The target is UPF0235 protein VMP03_15980, from bacteria.

Target sequence: MAGEGVWRVGGDLLLDVRLTPRADRDRIDGPSTLSDDATVLAVRVRAVPEDGKANAALTMLLAKALGLPKSRVTLETGATQRRKTLRIADADDAVEAAVRALLAR

Starting nanobody, numbered sequentially along the chain: EVQLVESGGGLVQAGGSLRLSCVASGITLGDGISAWYRQPPGNERDWVATIVLDFTAYADSVKGRFTVSRDNAKNTLYLQMNSLEPEDTATYYCWDSKGNIWGQGTLVTVSS

Here is the predicted structure of the unmutated complex.
Amino acid sequence: MAGEGVWRVGGDLLLDVRLTPRADRDRIDGPSTLSDDATVLAVRVRAVPEDGKANAALTMLLAKALGLPKSRVTLETGATQRRKTLRIADADDAVEAAVRALLAR
Amino acid sequence: EVQLVESGGGLVQAGGSLRLSCVASGITLGDGISAWYRQPPGNERDWVATIVLDFTAYADSVKGRFTVSRDNAKNTLYLQMNSLEPEDTATYYCWDSKGNIWGQGTLVTVSS
Repeated sequence: MAGEGVWRVGGDLLLDVRLTPRADRDRIDGPSTLSDDATVLAVRVRAVPEDGKANAALTMLLAKALGLPKSRVTLETGATQRRKTLRIADADDAVEAAVRALLAR
Repeated sequence: EVQLVESGGGLVQAGGSLRLSCVASGITLGDGISAWYRQPPGNERDWVATIVLDFTAYADSVKGRFTVSRDNAKNTLYLQMNSLEPEDTATYYCWDSKGNIWGQGTLVTVSS
């Protein structure tokens, strides 16, 4: 369900992320629990937030980590917010297991 | 040419341990999803363990007994299997997301 940070919609996965731009490195930091008890994947990128640069860095970083083509990872909601939802297209069981591993401690 | 080659299988007594290896060529394992699956005799292929970056996940049936790891210098994926049970008997397969390919498998037989 959405409160767990990852959920399936048809053949796709949706993934909640909290993005920190202007960081000193690009990194997937793992799960974080927000004040409303929602779990998100914390991610930092060097890219600045302006002109969609941080969003592009986010989707590219996740696609690389999963070994997927860049087109399979897109921004679903939150283009101007730090809390975002990404869509991972055509995610089979192996991709789902990997995304759930990113959210596990 | 992209290739995954599993090794380390064999016959082992219940309670024993084995370490499986999967050597990749033609791709680099360190920046994608790597996983182990197993196919028990006469059954479908089941997910066992996944590693992505430094994060791991396991099927409930193997949690606490199996450990997946990756050695980027050797481009090799490992599965350390401890406290083996007869139910762990299967052909074990390595899979990688970038190549979307499977190895030929290595047979593990656990006897009582």

Nothing was tested in the lab, so all structures and effects on binding below are model predictions.

Round 1 tried K98Y in the binder's CDR3, which was predicted to bind worse. Lysine had rested against G67 in a target loop, and tyrosine did the same without finding another partner. That unchanged contact did not explain the drop, and K98 stayed.

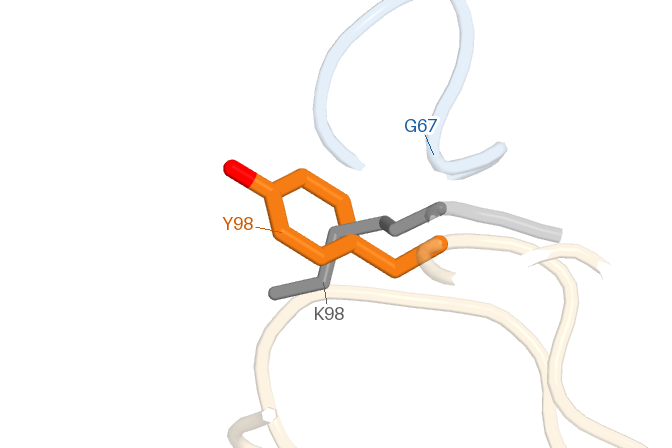
K98Y beside target G67, with the old side chain in gray, the new one in orange and the target in blue. Each close-up shows one of several predicted models, with close polar atoms joined by dashes; some don't hold up in repeat predictions, and the text doesn't count them.

In round 2, the neighboring CDR3 mutation S97D made predicted binding far worse. Serine had hydrogen-bonded to the backbone of target L66, whereas the aspartate variant could not be docked reliably. Serine's hydroxyl can donate a hydrogen bond to a backbone carbonyl and a charged aspartate cannot, which may have been part of the problem.

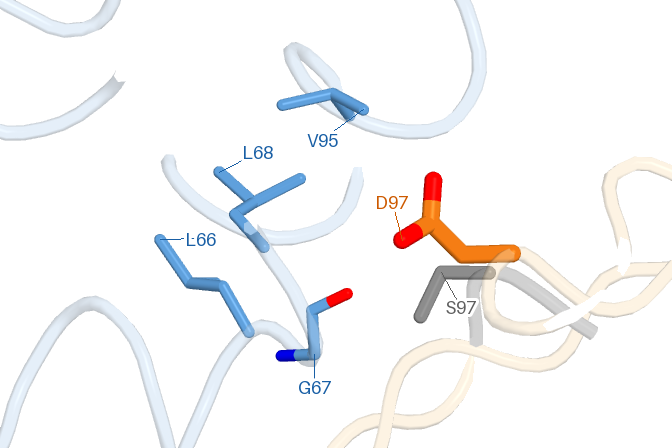
S97D with target L66, G67, L68 and V95.

Round 3 reversed a charge in CDR1 with D31R, and predicted binding hardly moved. Aspartate had only grazed target K64, and arginine brushed K64 and G67 just as lightly. The position seemed too peripheral for its charge to matter, and the baseline kept D31.

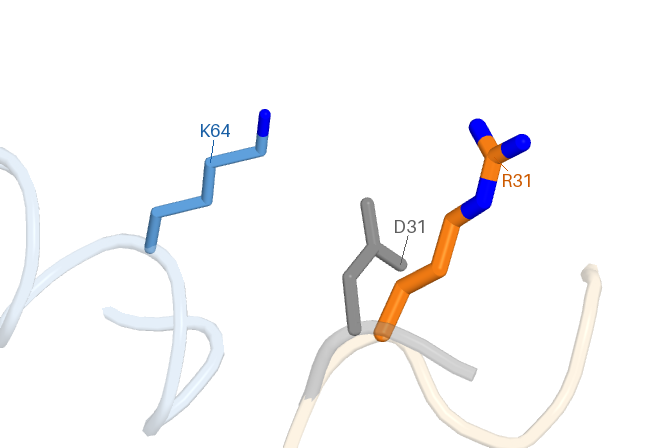
D31R near target K64.

F55N, in CDR2, was predicted to bind better in round 4. Phenylalanine had lain against target G30, A101 and L102. Asparagine gave up G30 but kept the two helix residues. Losing a contact does not explain a gain, though the ring may have been bulkier than this spot comfortably allowed. F55N entered the baseline.

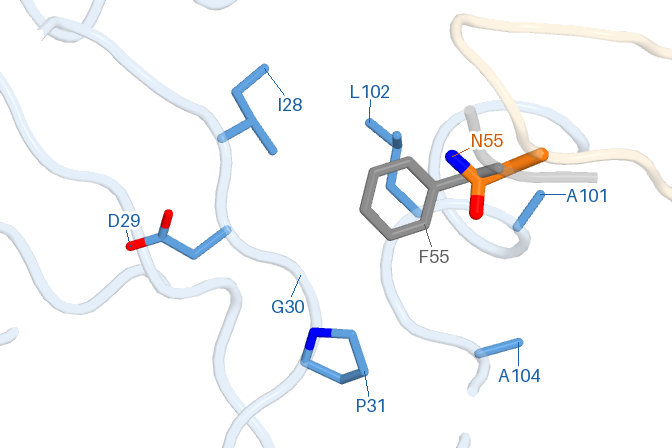
F55N with nearby target residues, including G30, A101 and L102.

Round 5 tested V52Y, also in CDR2, and the prediction was for much worse binding. Valine had fitted against A98 and L102 on the target helix, a good match for a compact hydrophobic side chain. Tyrosine yielded no dependable complex, probably because its ring needed more room than there was.

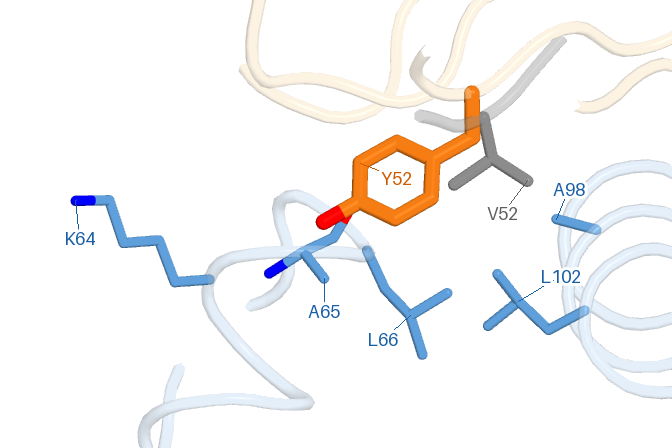
V52Y laid onto the earlier design's pose, with target residues including A98 and L102.

With S97R in round 6, the binder was predicted to bind far worse. Arginine kept serine's hydrogen bond to the target L66 backbone, formed a salt bridge with D92 and touched V95, but it also brought its positive charge close to target R72. Meanwhile, binder I33 lost target V95, binder Y37 lost target A94, and binder K98 lost target G67. Repulsion and disturbed packing apparently outweighed the new salt bridge.

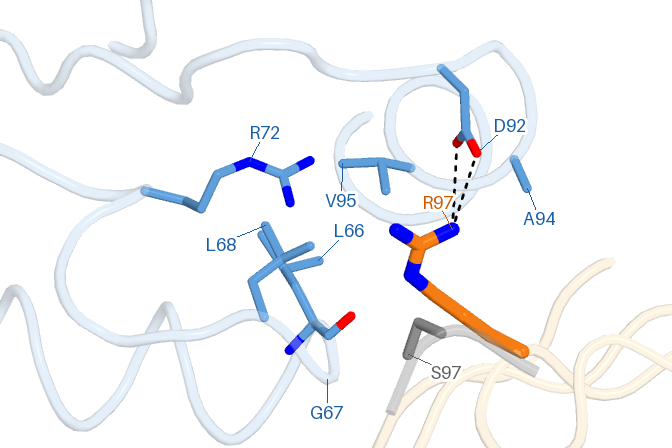
S97R with target residues including L66, R72, D92 and V95.

Round 7 made I33M in CDR1, and modelled binding was much worse. Isoleucine had nestled among target L66, V95 and A98, while methionine left the binder without a convincing placement. Both are hydrophobic, so this patch seemed to depend on isoleucine's short, branched shape as well as its chemistry.

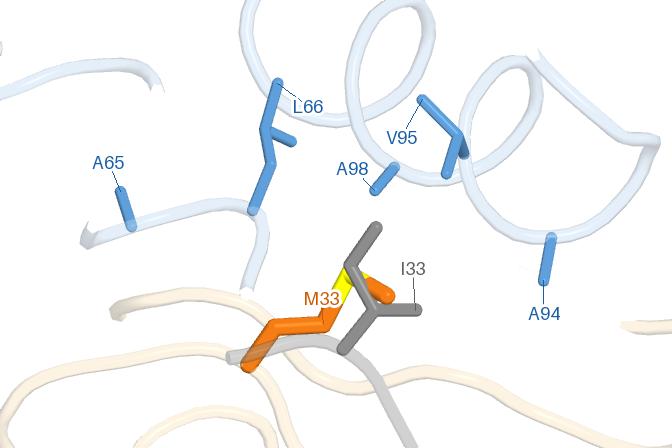
I33M with target residues including L66, V95 and A98.

A35H, at the end of CDR1, was predicted to bind far worse in round 8. Alanine had been only just within reach of target A94, and no trustworthy arrangement emerged with histidine. A residue can contribute little contact and still need to be small, here presumably to let the target helix come close.

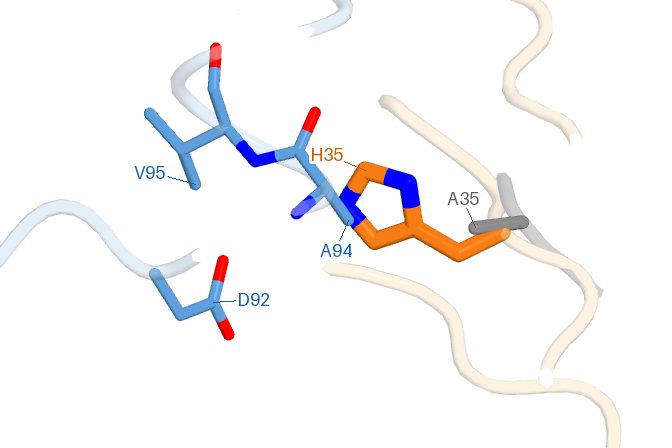
A35H laid onto the earlier design's pose, with target D92, A94 and V95.

In round 9 the binder's S97N was predicted to bind worse. Asparagine preserved the hydrogen bond to the target L66 backbone, but framework residue Y37 no longer met target A94. As with arginine, keeping the bond was not enough, which suggested that serine's small size mattered too. The baseline retained S97.

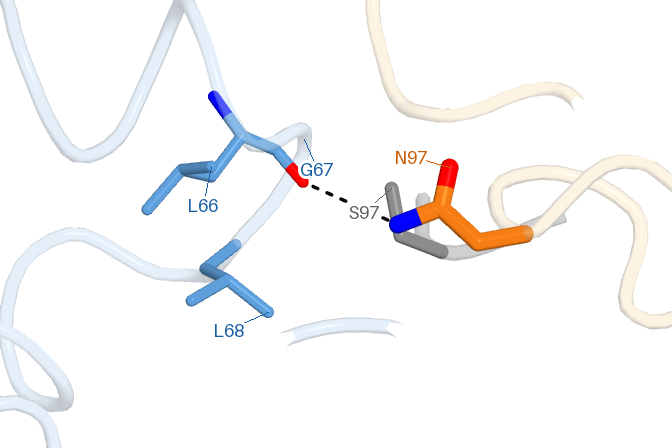
S97N with target L66, G67 and L68.

Round 10 brought I33F and a prediction of far worse binding. Phenylalanine reached all of isoleucine's target partners, L66, V95 and A98, and added A94. However, binder Y37 lost target A94, binder T50 lost target A97, and binder S97 lost its hydrogen bond to the L66 backbone. The ring seemed to win its extra contact by pushing the surrounding interface out of position.

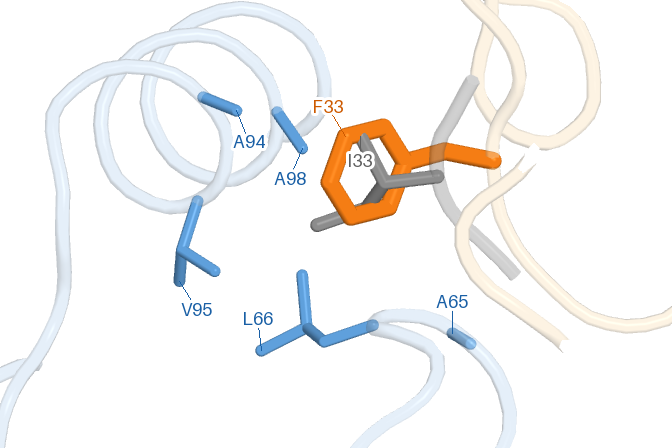
I33F with target L66, A94, V95, A98 and A65.

Round 11 changed the binder's CDR2 with N55V, which was predicted to bind better. Valine kept asparagine's contacts with target A101 and L102 and also lay against R105. Next door, binder D54 gained a salt bridge with R105, and binder S97 added a hydrogen bond to the target G67 backbone, although binder T50 lost target A97. Valine plausibly combined asparagine's compactness with a nonpolar surface better suited to alanine and leucine. N55V was carried into the baseline.

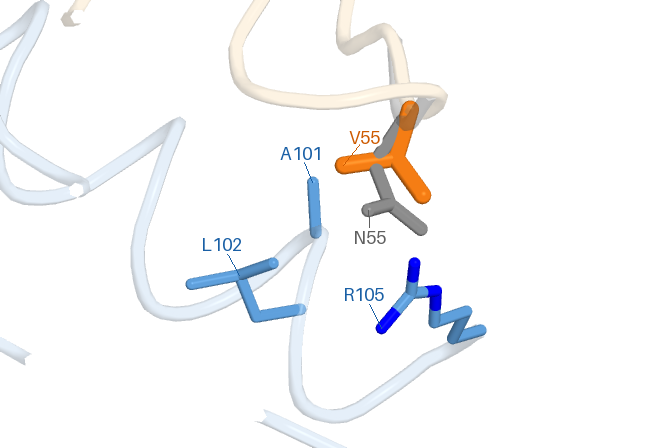
N55V with target A101, L102 and R105.

V52Y was tried on this updated baseline in round 12 and was again predicted to bind far worse. Valine's packing against target A98 and L102 once more gave way to an uncertain binding mode. The change at binder position 55 had apparently made no room for a ring here.

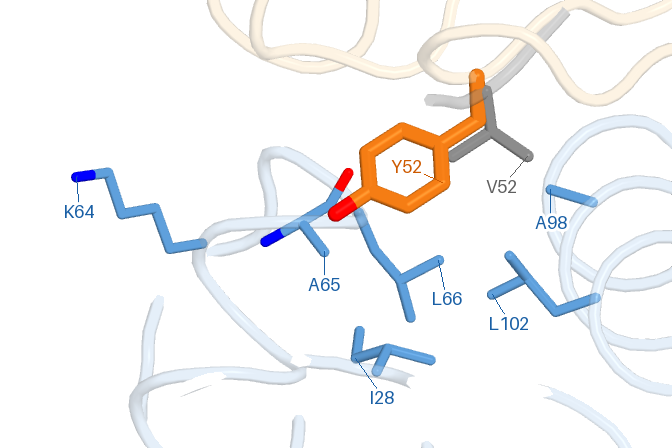
V52Y laid onto the earlier design's pose, with target residues including A65, L66, A98 and L102.

For A35R in round 13, predicted binding was much worse. Where the binder's alanine had lightly touched target A94, arginine produced no credible complex. Histidine and arginine differ in shape and charge but both dwarf alanine, so crowding was the simplest reading.

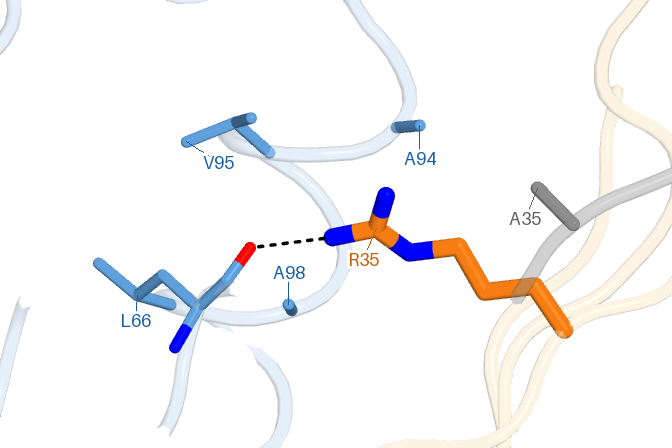
A35R with target L66, A94, V95 and A98.

Round 14 introduced I33W, and the binder was expected to bind far worse. The variant had no reliable fit to replace isoleucine's contacts with target L66, V95 and A98. Tryptophan's double ring was probably too large for a site that had already taken phenylalanine poorly.

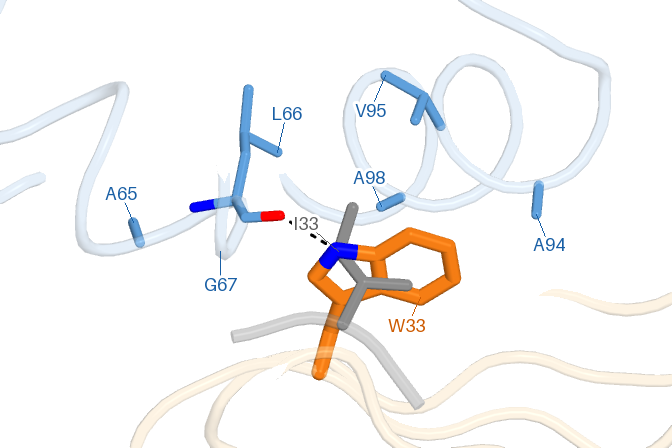
I33W with target residues including L66, V95 and A98.

T50I, in CDR2, left predicted binding about the same in round 15. Threonine had hydrogen-bonded to the target A94 backbone and touched A98. Isoleucine, with no hydroxyl, packed against A97 and A98 instead. Elsewhere, binder Y37 lost its hydrogen bond to the A94 backbone, binder W47 lost A94, binder A57 lost target A97, and binder D46 came near the like-charged target D93. The added hydrophobic contact may have roughly offset these costs, and T50 remained.

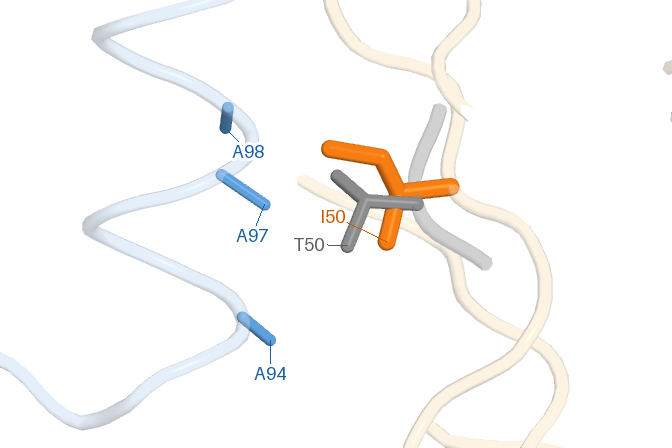
T50I with target A94, A97 and A98.

In round 16, I33Y was predicted to bind far worse. Isoleucine had sat against target L66, V95 and A98, but the tyrosine variant could not be placed with any certainty. A bulky ring with a polar tip was likely a poor match for this nonpolar patch, and isoleucine stayed.

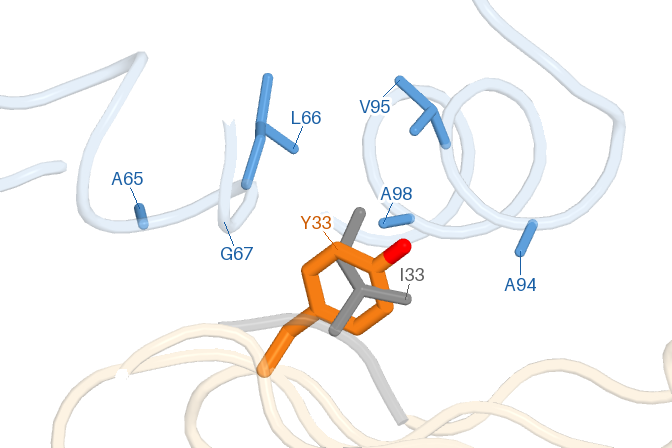
I33Y with target residues including L66, V95 and A98.

The best design was the baseline from round 11, which differed from the start only by F55V, reached through asparagine. It was predicted to bind far better than the starting nanobody, with a confidently modelled interface.

Final sequence: EVQLVESGGGLVQAGGSLRLSCVASGITLGDGISAWYRQPPGNERDWVATIVLDVTAYADSVKGRFTVSRDNAKNTLYLQMNSLEPEDTATYYCWDSKGNIWGQGTLVTVSS

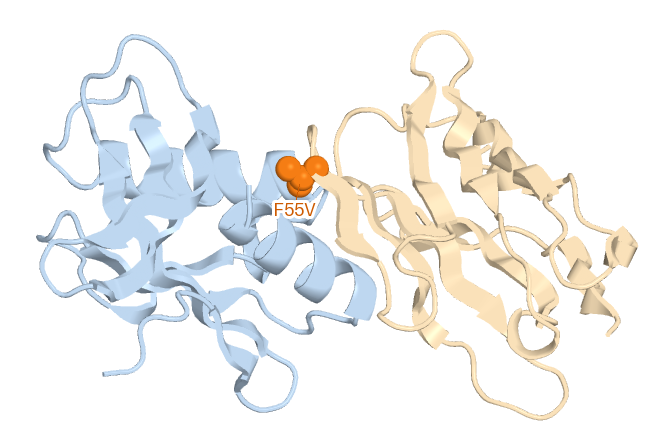
The final complex, with the target in pale blue, the binder in pale orange and the F55V side chain as orange spheres.

Overall, the predictions favored compact side chains fitted closely to the target's alanine-rich helix and the neighboring L66 and G67. The binder did best with isoleucine at 33 against target L66, V95 and A98, valine at 52 against A98 and L102, and alanine at 35 beside A94. At binder position 55, facing target A101, L102 and R105, valine was preferred to asparagine, and both to phenylalanine. Serine was favored at binder position 97, where it hydrogen-bonded to the L66 and G67 backbone, and lysine was preferred to tyrosine at 98.

Binder Y37, W47 and W95 around target A94, L53 against I28 and L102, A57 against A97, and the D54 salt bridge to R105 also supported the modelled interface, though none was mutated. Binder positions 31 and 50 each tolerated the one change tried. The predictions argued most strongly against longer or bulkier side chains at binder positions 33, 35 and 52, and against either charge at 97, even when a substitution added contacts of its own.